Nanobody design against a Deinococcus helix-hairpin-helix protein

The binder covers a surface formed by a helix rich in acidic residues, the proline-containing loop that follows it, and the next helix. The target is a helix-hairpin-helix domain-containing protein from Deinococcus, possibly just one domain of it, and the binder is a 119-residue nanobody. All structures and binding outcomes here are computational estimates, and none has been measured.

Target sequence: MTTRILLALSAALLLAGPAQAQTIVCKAPININTATAAQLKAIGLGPKLIDEVHEYRPFKNAAHVKKEMGKYMKAASLTKFLTCIKFK

Starting nanobody: QVKLQESGGGLVQPGGSLRLSCASSVPLSRFHRLGWYRQAPGKQRELVAGIGKYDVTMYADSVKGRFTISRDDAKNTVFLQMNSLTTEDTAVYYCNAAATIGGRRYKYWGQGTQVTVSS

Numbering is sequential along each chain, with no antibody scheme applied. Target residues are labelled as such, and all others are the binder's. At the start, CDR1 and CDR3 meet the acidic helix around target E55, while CDR2 lies along the loop. Each trial is built on and compared with the baseline, the best design so far.

Trial 1. The binder is changed by H32F+R33P, and predicted binding is impaired. In CDR1, H32 hydrogen-bonds to target E55 and rests against target Y56, while R33 bonds to the backbone of target H54 and E55. Neither new side chain can donate a hydrogen bond, which may explain why the variant cannot be placed reliably. Their separate effects are unknown.

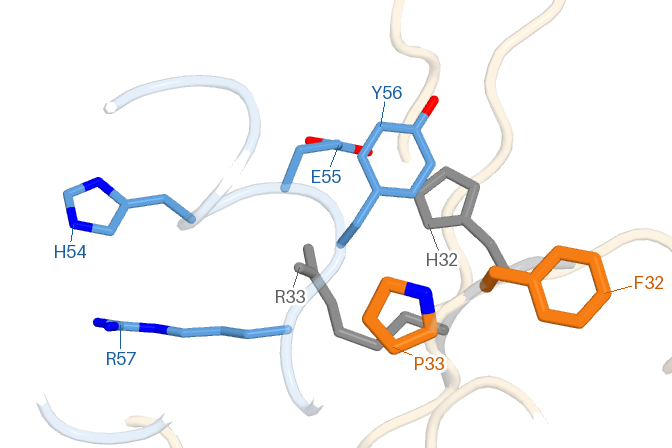
H32F+R33P overlaid on the earlier pose near target H54 to R57, with old side chains gray, new ones orange and target residues blue. Each close-up shows one of several predicted models, with close polar atoms joined by dashes; the discussion ignores those that don't recur across predictions.

Trial 2. As a result of R33Q+G52Y, predicted affinity falls. No dependable pose emerges. Glutamine lacks the charge and reach that R33 brings to the target backbone, and tyrosine adds bulk in CDR2 where G52 only grazes target P58. Either could be responsible.

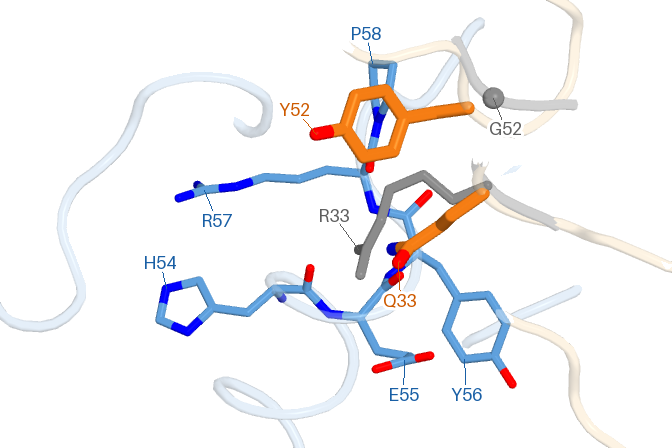
R33Q+G52Y overlaid on the earlier pose, with target H54 to P58.

Trial 3. In silico, the V56D variant's affinity declines relative to the baseline. V56 in CDR2 lies against target P58 and K60, and the variant's placement is uncertain. Despite the nearby lysine, a short carboxylate probably sits poorly against the proline ring and loop backbone.

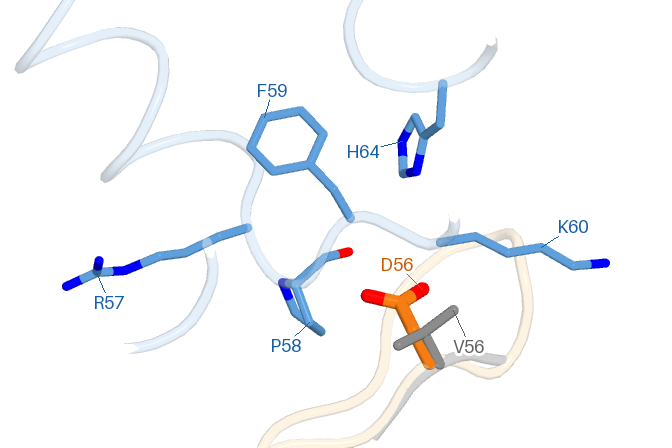
V56D overlaid on the earlier pose, with target R57 to K60 and H64.

Trial 4. V56Q appears beneficial to predicted binding. Glutamine keeps valine's contacts with target P58 and K60, reaches target F59, and hydrogen-bonds to the backbone of target P58. A longer, neutral donor seems to suit this loop. V56Q enters the baseline.

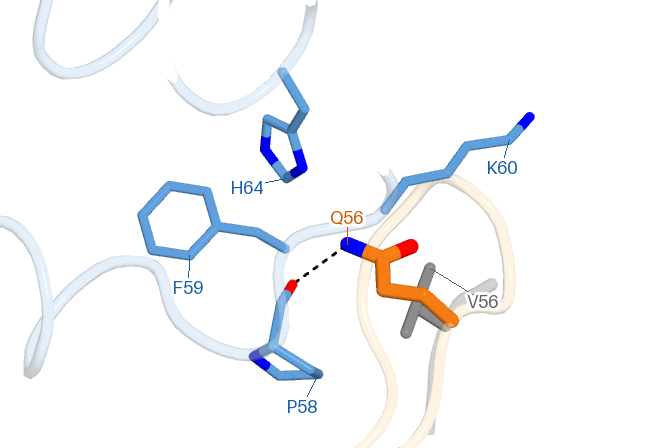
V56Q beside target P58, F59, K60 and H64.

Trial 5. Introduce Y54R and the result is a large decline in predicted binding. The CDR2 tyrosine lies against target K60 and H64, whereas the arginine variant finds no convincing pose. Losing the ring and bringing positive charge toward target K60 and K67 are both plausible causes.

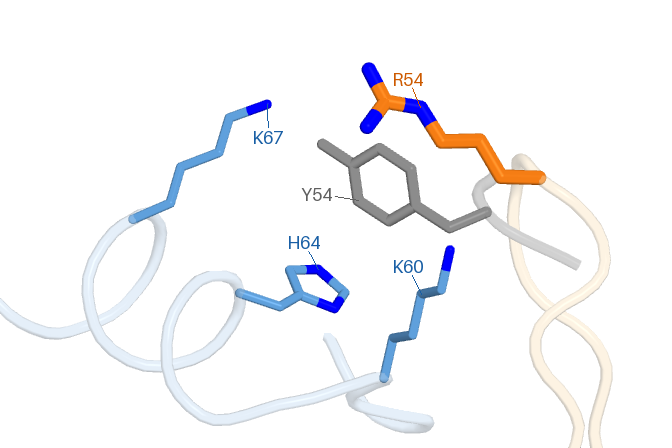
Y54R beside target K60, H64 and K67.

Trial 6. With Y54T+R105N, what follows for modelled binding is severe impairment. Threonine is too small to replace the ring against target K60 and H64. In CDR3, R105 forms salt bridges with target D51 and E52, though it also lies near the like-charged target K48, and asparagine cannot make such bridges. The pose becomes unreliable, and the loss cannot be apportioned.

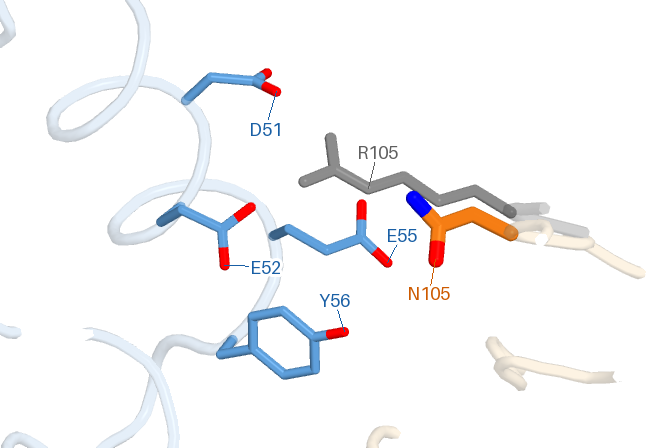
R105N overlaid on the earlier pose, with target D51, E52, E55 and Y56.

Trial 7. As a result of T57D+T100I, much predicted affinity is lost. T57 in CDR2 only brushes target P58, while T100 in CDR3 hydrogen-bonds to target Y56. The variant adds a charge at the first site and a larger, nonpolar side chain at the second. With no trustworthy pose, the cause stays open.

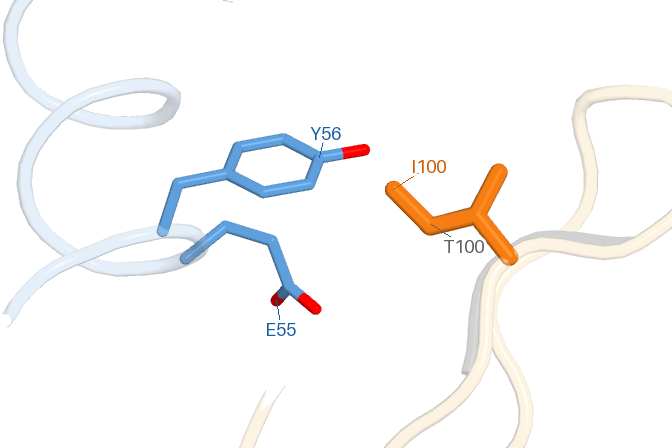
T100I overlaid on the earlier pose, with target E55 and Y56.

Trial 8. The G50P+A98R variant's computed affinity improves over the baseline. Both original residues hardly reach the target. Now P50 in CDR2 sits against target P58, and R98 in CDR3 forms a salt bridge with target E55. Elsewhere, R33 trades its backbone bond to target E55 for one to target R57, M58 gains contact with target N33, and Q56 leaves target F59 and K60. Either new residue could drive the gain, and both are carried forward.

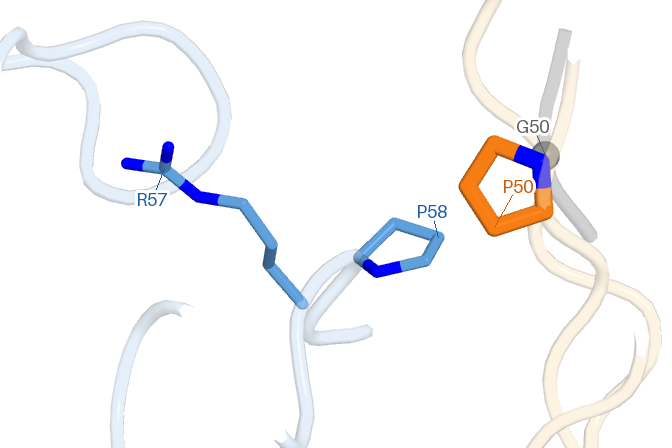
G50P beside target R57 and P58.

Trial 9. R33K appears favorable for modelled binding. Lysine keeps arginine's hydrogen bonds to the backbone of target H54 and R57 and restores the one to target E55. Its compact ammonium group may fit better among the carbonyls at the helix end. R33K joins the baseline.

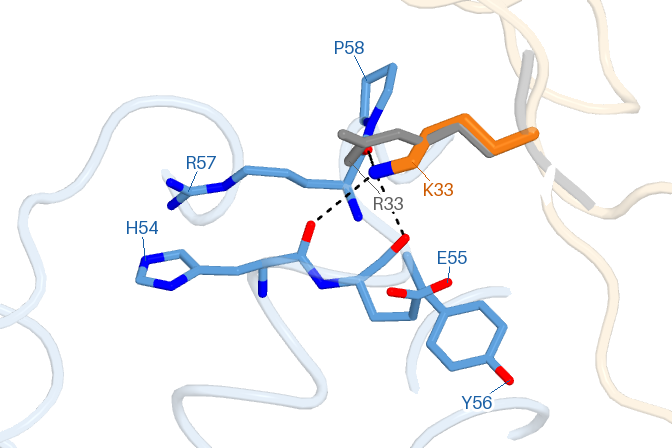
R33K beside target H54 to P58.

Trial 10. Introduce T100A+I101V and there is no appreciable shift in predicted binding. Alanine gives up the hydrogen bond to target Y56, position 101 makes no lasting contact either way, and R105 loses a salt bridge with target E55. Those bonds seem dispensable here. The baseline is unchanged.

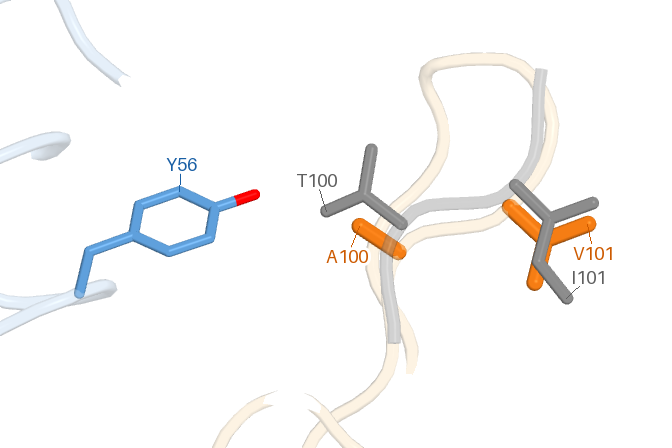
T100A+I101V near target Y56.

Trial 11. The binder is changed by M58W+R98H, and computed binding weakens. In CDR2, tryptophan keeps methionine's contact with target P58 but exchanges target N33 for target T34. Histidine touches and hydrogen-bonds to target E55 in place of arginine's salt bridge. The lost charge pair is a plausible cause, though the bulky tryptophan may contribute.

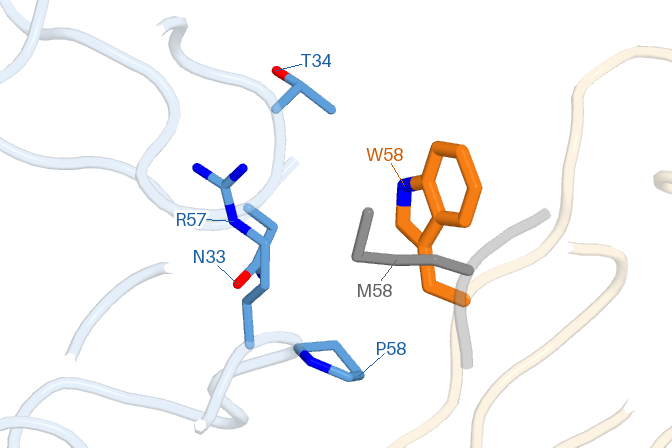
M58W beside target N33, T34, R57 and P58.

Trial 12. As a result of P50Y+R105Q, predicted affinity drops sharply. The variant has no well-defined pose. Tyrosine may crowd target P58 where P50 fits, and glutamine cannot keep the salt bridges from R105 to target D51, E52 and E55. As in trial 6, the arginine's role is not isolated.

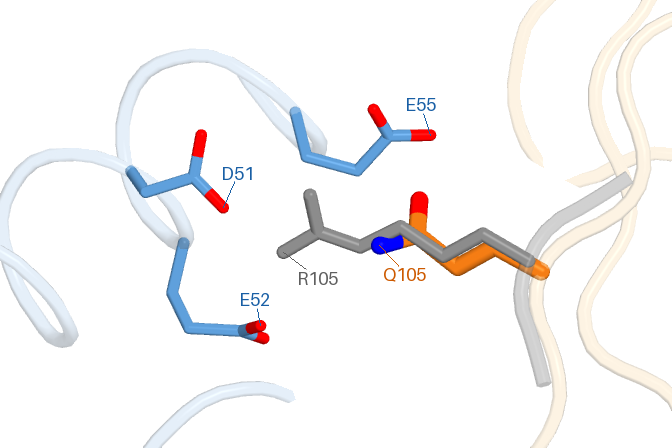
R105Q overlaid on the earlier pose, with target D51, E52 and E55.

Trial 13. In silico, the T57Q variant's affinity falls far below the baseline. Both residues make only glancing contact with target P58, so the contacts do not explain the result. Threonine might help hold the shape of CDR2, which would also fit trial 7.

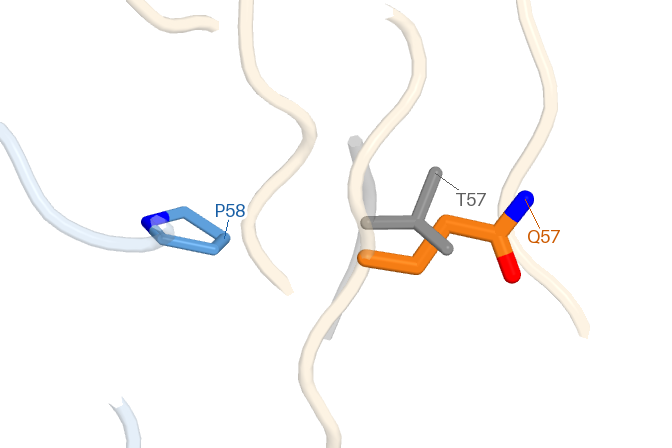
T57Q near target P58.

Trial 14. R98I appears highly detrimental to predicted binding. The salt bridge with target E55 disappears, and isoleucine scarcely reaches that residue. This lone substitution suggests that a long, positive side chain matters here, consistent with trials 8 and 11.

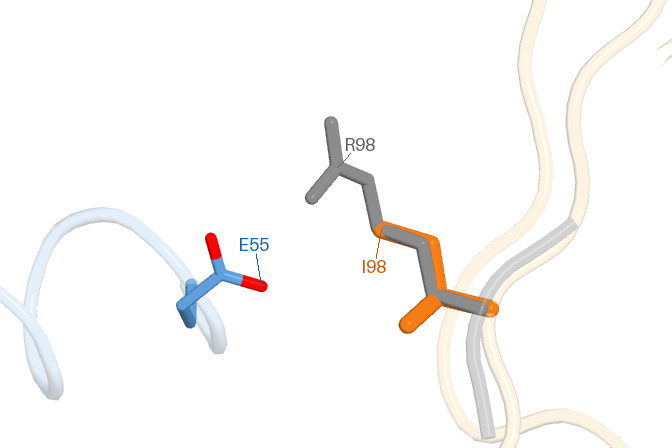
R98I near target E55.

Trial 15. Introduce Q56S and predicted binding declines steeply. Serine touches target P58 and K60 but loses glutamine's hydrogen bond to the backbone of target P58. Polarity alone seems insufficient without the length to reach that backbone.

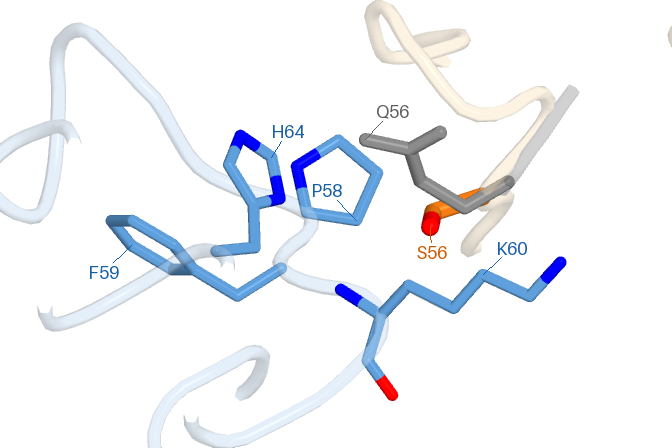
Q56S beside target P58, F59, K60 and H64.

Trial 16. With R98H+T100L, what follows is a large loss of modelled binding. Histidine again replaces the salt bridge to target E55 with a hydrogen bond, and leucine loses the bond to target Y56. Since trial 10 tolerates losing the latter, suspicion falls on R98H, although leucine's bulk may also cost something.

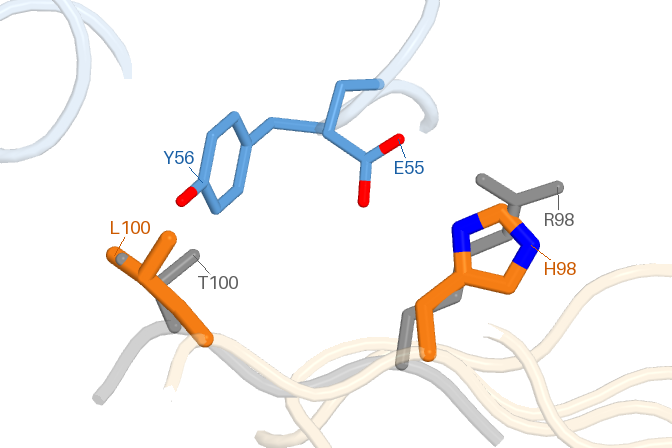
R98H+T100L near target E55 and Y56.

Trial 17. As a result of K53E+T100A, predicted affinity is gained. K53 in CDR2 sits near the like-charged target K67, and glutamate turns this into a salt bridge, despite lying close to target E68. Y54 also gains a hydrogen bond to target K67, while alanine drops the bond to target Y56. Trial 10 hints that the charge reversal matters more, but K53E is not tested alone. Both substitutions enter the baseline.

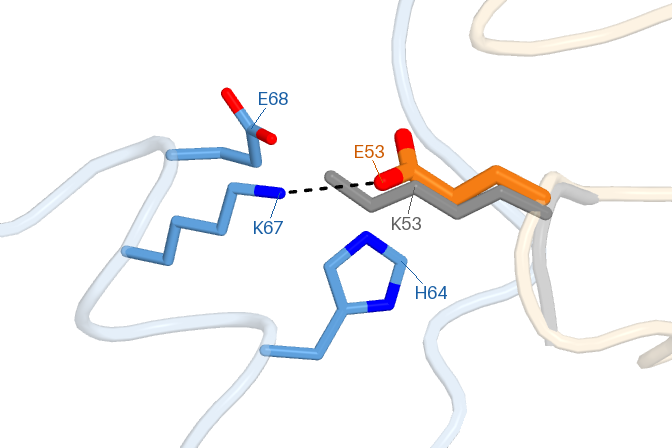
K53E beside target H64, K67 and E68.

Trial 18. The Q56K variant's computed affinity declines greatly relative to the baseline. Glutamine touches target P58 and bonds to its backbone, whereas the lysine variant cannot be positioned with confidence. Lysine has the length, but its charge may be unwelcome near target K60.

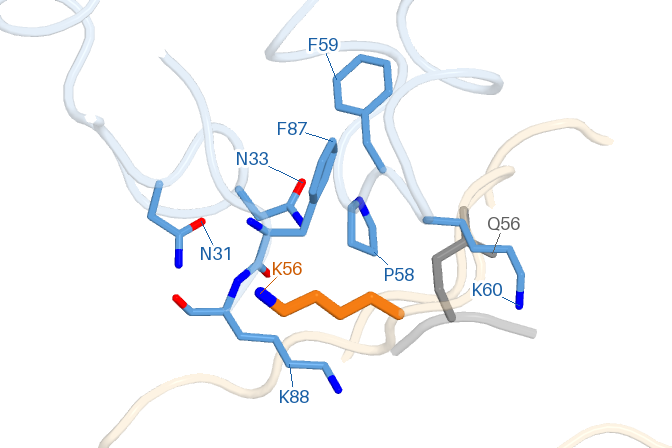
Q56K overlaid on the earlier pose, with target N31, N33, P58, F59, K60, F87 and K88.

The best design comes from trial 17 and carries R33K+G50P+K53E+V56Q+A98R+T100A. It is predicted to bind far better than the start, with moderate confidence in the modelled interface.

Final nanobody: QVKLQESGGGLVQPGGSLRLSCASSVPLSRFHKLGWYRQAPGKQRELVAPIGEYDQTMYADSVKGRFTISRDDAKNTVFLQMNSLTTEDTAVYYCNARAAIGGRRYKYWGQGTQVTVSS

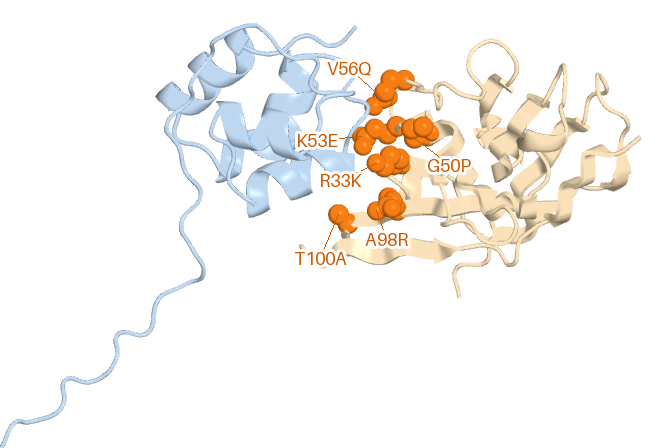
The final complex, with the target pale blue, the binder pale orange and side chains that differ from the start as orange spheres.

The predictions favor positive, hydrogen-bonding side chains against the acidic helix. R98 pairs with target E55, H32 hydrogen-bonds to the same residue, and R105 pairs with target D51 and E52. Lysine is preferred over arginine at position 33, where it meets the backbone of target H54, E55 and R57. The support for H32 and R105 is less direct, since they are only changed alongside other residues.

Along the loop, the predictions favor P50 and M58 against target P58, though neither is isolated, and a neutral donor with glutamine's reach at position 56. At the next helix, they favor the aromatic Y54 against target K60 and H64, and probably an acid at position 53 facing target K67. Position 100 tolerates alanine, while threonine is best kept at 57. The changes to avoid are losing the positive charge at 98, putting a charged or short polar residue at 56, and introducing positive charge at 54, near the target's lysines.